Antibody variants against a cyanobacterial DUF3887 protein

The target is a DUF3887 domain-containing protein from Cyanophyceae, possibly a single domain of a longer chain. Its site spans helices, strands and adjoining loops, and mixes hydrophobic side chains with polar and charged ones.

The target sequence is: MKSTPSNQPEQSVQKTFTNLINALEQNNYTNFISQGNPAFKEGLTKQIFTHVSEQLAPRLKKGYSSVFLTKLNQQGYQVYLWKLSFKDGSDDIVARLSLKDAKVAGFWLN

The starting binder is this antibody Fv: VH: QVQLVQSGAEVKKPGASVKVSCKAFGYKITSSYIHWVRQAPGQGLEWVGWINPYDGDTNYAQKFQGRVTMTRDTSISTAYMELSRLRSDDTAVYYCARENYLRGYLDIWGQGTMVTVSS VL: DIQMTQSPSSVSASVGDRVTIACRASESIFKVLNWYQQRPGKAPQLLIYAASNLHSGVPSRFSGSGSGTDFTLTINSLQPEDFATYYCQQALGFSWTFGGGTKLEIK

In silico complex, binder last:
Amino acid sequence: MKSTPSNQPEQSVQKTFTNLINALEQNNYTNFISQGNPAFKEGLTKQIFTHVSEQLAPRLKKGYSSVFLTKLNQQGYQVYLWKLSFKDGSDDIVARLSLKDAKVAGFWLN
Amino acid sequence: QVQLVQSGAEVKKPGASVKVSCKAFGYKITSSYIHWVRQAPGQGLEWVGWINPYDGDTNYAQKFQGRVTMTRDTSISTAYMELSRLRSDDTAVYYCARENYLRGYLDIWGQGTMVTVSS
Amino acid sequence: DIQMTQSPSSVSASVGDRVTIACRASESIFKVLNWYQQRPGKAPQLLIYAASNLHSGVPSRFSGSGSGTDFTLTINSLQPEDFATYYCQQALGFSWTFGGGTKLEIK
């Protein structure tokens, strides 16, 4: 049986996603917001970032995988979704990345 | 403490417009989206749309396109929702609510503003 | 738009009962589903986010499960303060949708 290639985002989008996850893993606020538009940078304080990073980084460091799920187009925004699965057996997370004009406009972890 | 405080109840005639305000306390209003959600008497919650107070960008439910306008005045930490060409089925409590950053849920709700549309 | 269907529209139960409320999306929303509780005369309050995560301060008798299109909210050992209406809500993209609500009445 011949497998079909996975639906994948553009390489630049995948790289942006990987960079955001790496910044969370390393508790690196400056690198995390550097990819955002001004609204994103304004909305995400270091305190909020650090809280999320401290909760998530141990799980990321124990090992994880990411699988691209889908892309949405909604009123001029593009939203990309990945599933994160963790080796420690904790629940999967859906990561949602919103882009506008090639800048991060939003990033959600559910 | 973080809270959203809305303007008082309104009574309007069909065909008029109403503008509801939502003032933010205890946080920077430009740091998160403000959503508007309405609830007709005895009915469920209905999403109206959102505004990003930082840049004024908006997204409205299709049902309200052309009748709703969301604005903000960041100098007084206030968001607004205006609904035009009112009809009796627009009678509802209108809530503003703050989207939690990074999680995408509504964590802080205003107290609601009753808008009554009657002849 | 993604349609959200809740069932039942109302349920009557006694204190101490286990109650389950269902929510169905018209297409996959993965786990991007929130639950809200609305007590009479009050604004809604967040109960559960991302299908299964309890919001801060929510009693452990509440739980959520599901992914894709089918989700449930469960209350174990119902208490008198749980008399409320419950709403599911999808937040997959920028256009959000609530379910029609489930009114929980205590016998």

All structures, and all gains or losses in binding, come from computation rather than experiment. Binder residues carry H: for the heavy chain or L: for the light chain, target residues have no prefix, and numbering is sequential along each chain. Each mutant is made from and compared with the reference, the best design so far, which is initially the starting Fv.

We begin in CDR-H3 with H:N100->L, replacing an asparagine that has no steady contact with the target. Carrying this mutation, the binder is predicted to attach more firmly, and it becomes the reference. The leucine only grazes I48, and hydrogen bonds from H:T30, H:Y101 and H:R103 are lost. A nonpolar neighbour probably suits I48, though so light a contact is an incomplete explanation.

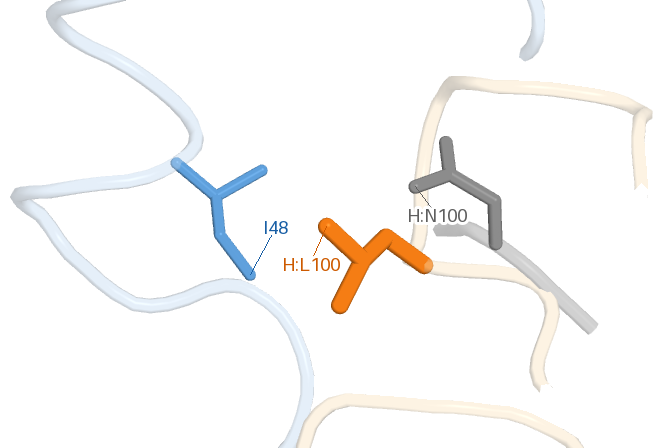
H:N100->L is shown near I48, with the old side chain gray, the new one orange and the target residue blue. These views use one predicted model apiece and draw its polar contacts as dashes; the text goes by what most predictions agree on, which may be fewer bonds.

In the same loop, H:L102->K changes a leucine that rests against F32, L44, V52 and F107 and shares a backbone hydrogen bond with F107. This mutant should bind far less tightly than the reference, and it cannot be placed reliably on the target. The likely cause is the cost of burying a charge among hydrophobic side chains.

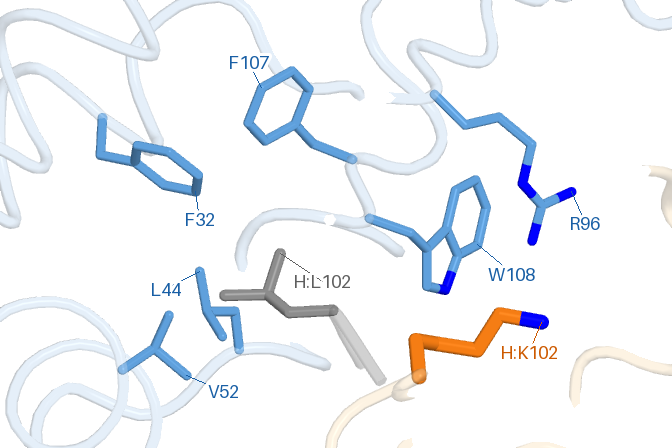
H:L102->K is shown with F32, L44, V52, R96, F107 and W108.

Turn to CDR-L3 and L:F94->D. The phenylalanine lies against Y77, S98 and W108, while its backbone hydrogen-bonds to Q74. In the prediction, this binder underperforms the reference by a wide margin. Its binding geometry is uncertain, but a short, charged aspartate presumably cannot replace a ring between aromatic neighbours.

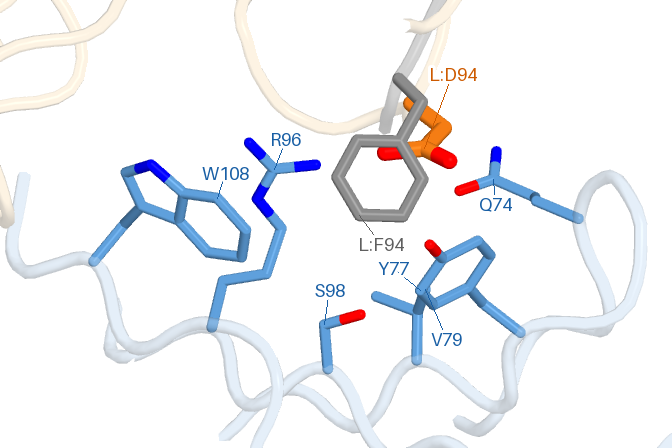
L:F94->D is shown with Q74, Y77, V79, R96, S98 and W108.

In CDR-L1, L:F30->V exchanges a ring that touches L69, T70 and L81. The computed outcome is a strongly destabilized complex, with no dependable arrangement of the partners. Valine is still hydrophobic, which suggests that this patch also needs the reach and breadth of phenylalanine.

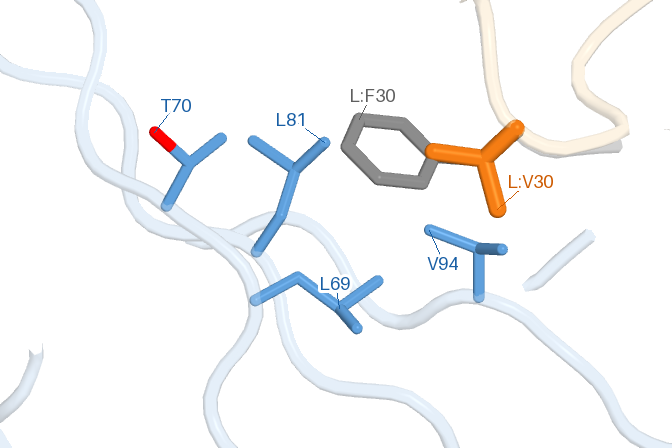
L:F30->V appears beside L69, T70, L81 and V94.

The mutation L:A91->Y alters a CDR-L3 alanine whose backbone hydrogen-bonds to R96. Afterwards, the binder is expected to hold the target more loosely than the reference does. The new contacts cannot be trusted, but a bulky ring may crowd a place where the main chain comes close to the target.

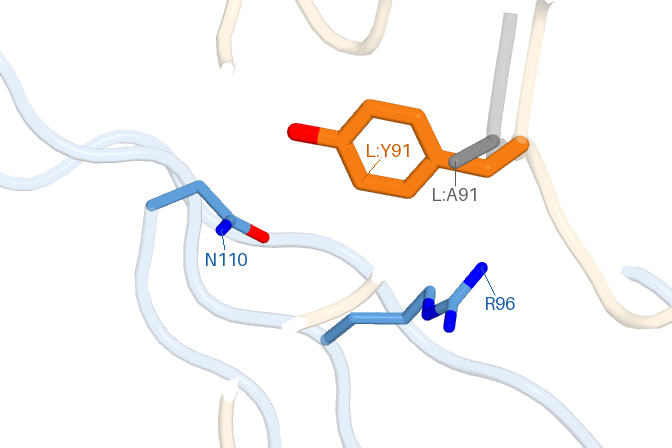
L:A91->Y appears beside R96 and N110.

In CDR-H2, H:N52->D replaces an asparagine that just brushes A39. Predicted binding is severely impaired, and the mutant's position on the target is unresolved. Aspartate has nearly the same shape as asparagine, so the trouble may be the added negative charge or the loss of the amide's hydrogen-bond donor.

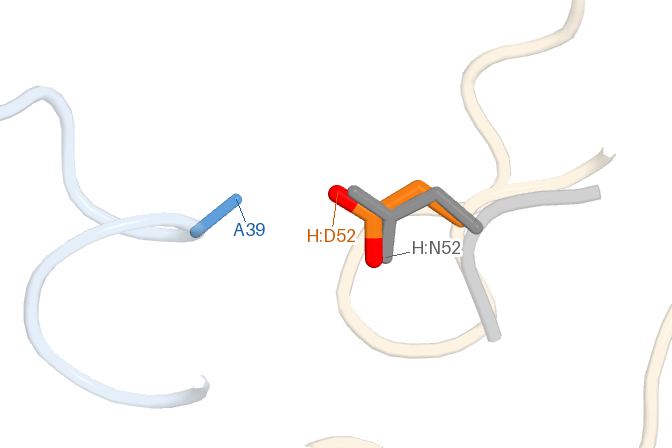
H:N52->D is drawn next to A39.

Now consider H:Y105->R, at a CDR-H3 tyrosine with no lasting target contact. With arginine here, the binder is predicted to attach much more firmly, and the mutation joins H:N100->L in the reference. The arginine has no lasting contact either, so contacts do not explain the gain. An effect on loop shape or long-range electrostatics is possible.

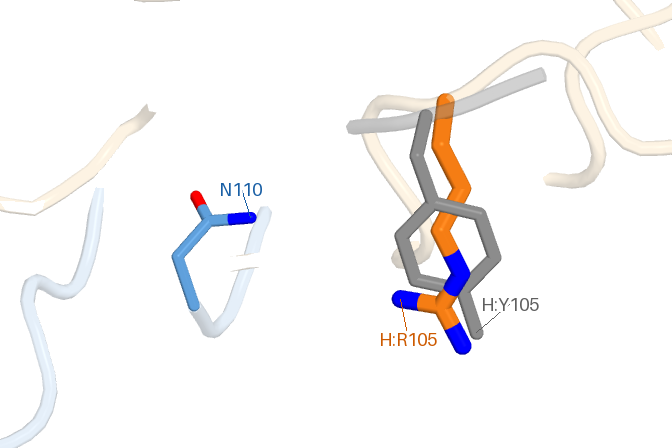
H:Y105->R is drawn with N110.

The mutation H:L100->V shortens the leucine introduced earlier, which in the current reference sits against I48. This variant should bind much less tightly than the reference. No reliable complex emerges, but valine, shorter and branched near the backbone, may fail to reach I48 or may distort the loop.

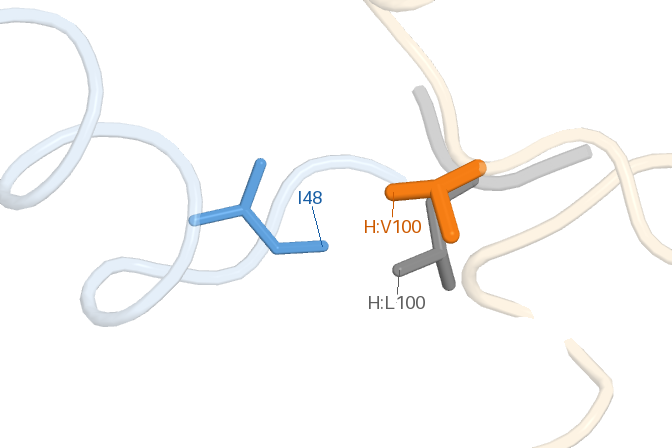
H:L100->V is shown near I48.

Back in CDR-H2, H:D55->W swaps an aspartate that only skims A39. The mutant is computed to fall far short of the reference, even though the tryptophan settles against P38 and A39. Added contact need not mean better binding: the aspartate may support the loop's turn, or the large ring may fit only with strain.

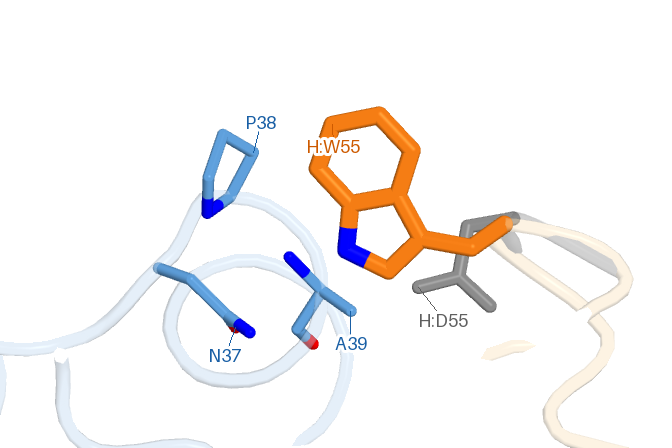
H:D55->W is shown with N37, P38 and A39.

Next door, H:Y54->H replaces a tyrosine that covers P38, A39 and E42. The modelled result is a much less stable complex. Histidine still touches A39 and E42 and adds a hydrogen bond to E42, but it lets go of P38. Elsewhere H:Y33 gains contact with W108, while hydrogen bonds from H:Y101 to A39 and from L:L92 to R96 disappear. The broader tyrosine probably seats the binder better on this helix.

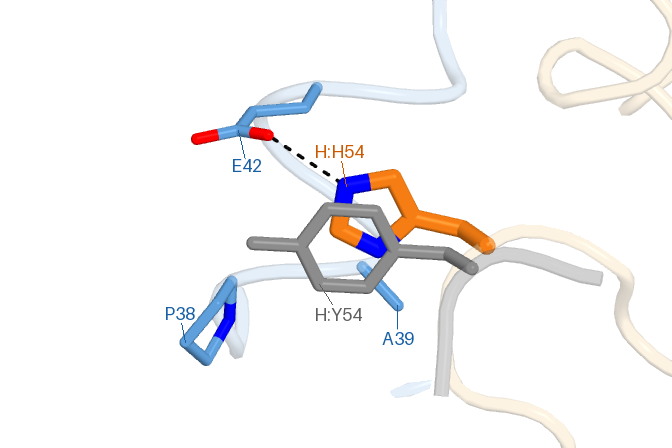
H:Y54->H appears with P38, A39 and E42.

In CDR-H3, H:R103->N changes an arginine in faint contact with H51, V52, W108 and N110. After this mutation, the binder is expected to hold on far more loosely than the reference does. Asparagine brushes the same residues except H51, and H:Y33 loses a hydrogen bond to the backbone of A105. Arginine's length or charge may matter, but these small shifts hardly account for so large a loss.

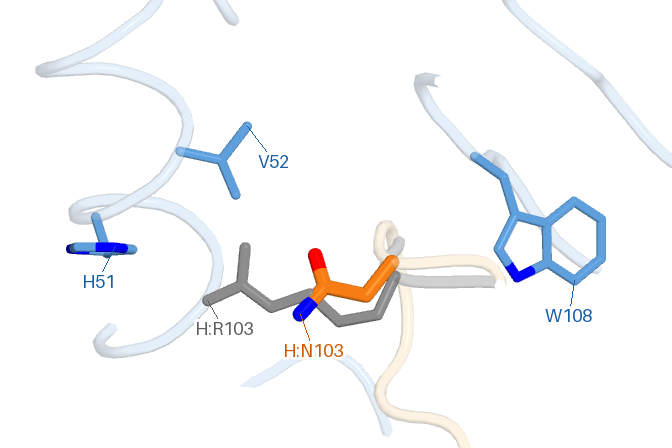
H:R103->N appears with H51, V52 and W108.

The mutation H:L100->N puts the starting asparagine in place of the leucine lying against I48, now with H:R105 present. Computed binding is greatly impaired. Asparagine scarcely meets I48, and hydrogen bonds from H:Y33, H:Y101 and H:L102 to the target backbone are lost. Together with the valine result, this suggests that the position needs both leucine's shape and its nonpolar character.

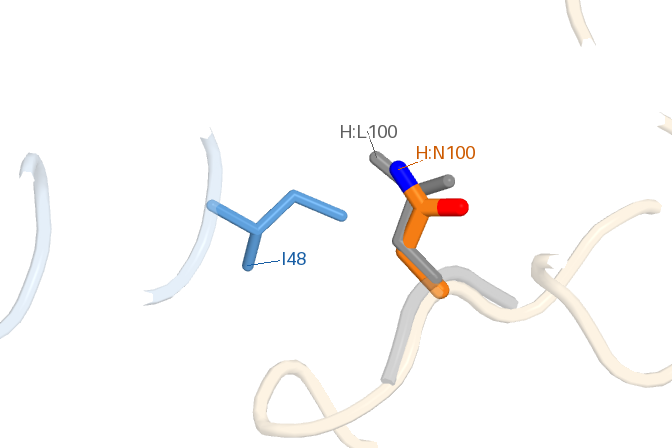
H:L100->N is drawn near I48.

With H:N52->F we return to the CDR-H2 asparagine that lightly touches A39. Carrying phenylalanine, the binder is predicted to attach far less firmly. The ring presses on A39 and the wider interface rearranges: H:Y101 moves its hydrogen bond from A39 to A105, H:Y33 trades its bond to A105 for contact with W108, L:S52 gains a bond to D91, and L:L92 loses its bond to R96. Since aspartate also fares badly, a small, neutral amide seems to suit this spot.

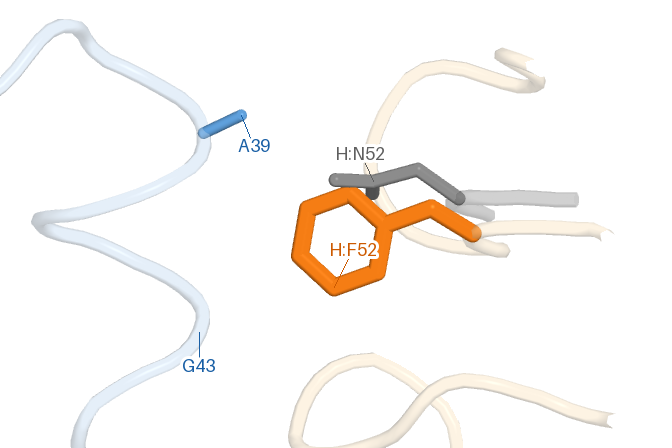
H:N52->F is drawn with A39 and G43.

In CDR-L3, L:G93->T adds a side chain to a glycine that grazes L72, Q74 and R96. This mutant should bind more tightly than the reference, and it takes over that role. Threonine nestles against Q74, although L:F30 loses contact with T70, L:L92 with L72, and L:F94 with S98. Filling the space beside Q74, and perhaps stiffening the loop, apparently outweighs those losses.

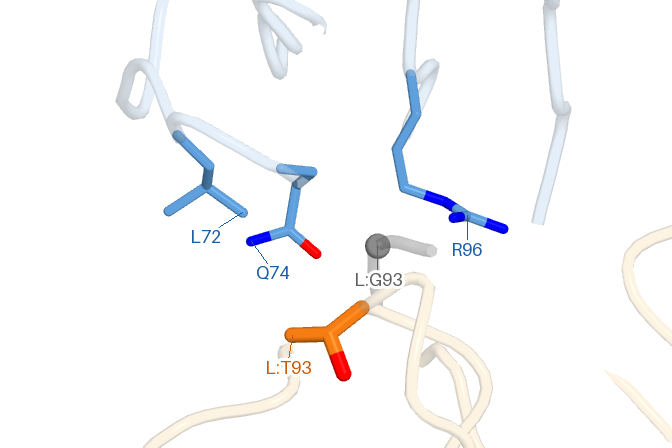
L:G93->T is shown with L72, Q74 and R96.

The mutation H:G104->V also replaces a glycine, this one in CDR-H3 and in slight contact with R96, W108 and N110. The binder is predicted to underperform the reference. Valine leans on W108 and N110, but the backbone of H:R103 loses its hydrogen bond to N110. The loop may need glycine's small size or flexibility to make that bond.

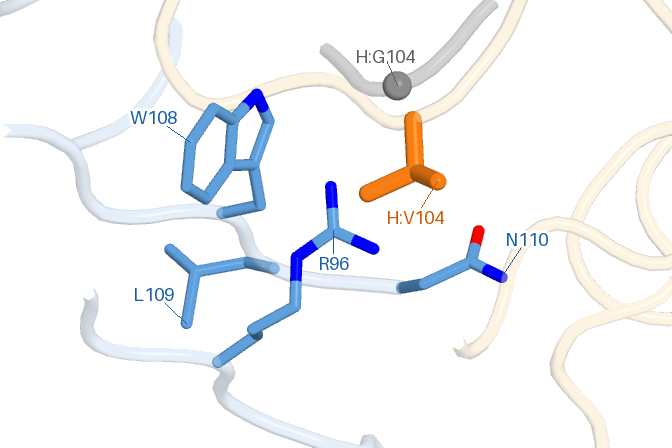
H:G104->V is shown with R96, W108, L109 and N110.

The best design overall carries H:N100->L, H:Y105->R and L:G93->T, and it is predicted to bind far better than the starting Fv.

Its sequence is: VH: QVQLVQSGAEVKKPGASVKVSCKAFGYKITSSYIHWVRQAPGQGLEWVGWINPYDGDTNYAQKFQGRVTMTRDTSISTAYMELSRLRSDDTAVYYCARELYLRGRLDIWGQGTMVTVSS VL: DIQMTQSPSSVSASVGDRVTIACRASESIFKVLNWYQQRPGKAPQLLIYAASNLHSGVPSRFSGSGSGTDFTLTINSLQPEDFATYYCQQALTFSWTFGGGTKLEIK

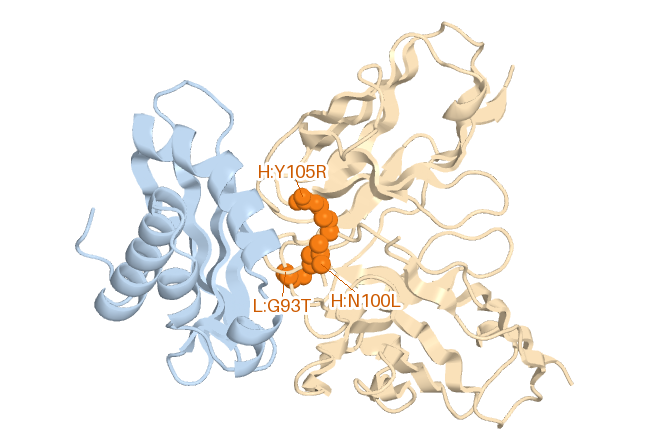
The whole final complex shows the target in pale blue, the binder in pale orange and the side chains that differ from the start as orange spheres.

What does this target want from a binder? On its helical side, the predictions favor leucine at H:100 against I48, leucine at H:102 among F32, L44, V52 and the strand residue F107, and tyrosine at H:54 across P38, A39 and E42. On the strands, they favor phenylalanine at L:30 against L69 and L81, phenylalanine at L:94 against Y77 and W108, and threonine at L:93 beside Q74. The confidently modelled final interface also includes H:Y101 on the helices, salt bridges from H:K28 to E42 and from L:K31 to D91, and hydrogen bonds from H:D57, H:N59 and H:E99, though no mutant tests these residues.

Where side-chain contact is light or absent, the predictions favor arginine at H:103 and H:105, asparagine at H:52, aspartate at H:55, and small residues at L:91 and H:104. They argue against putting charge into the hydrophobic patches, shrinking the side chains that cover them, and adding bulk that gains contact at the expense of backbone hydrogen bonds.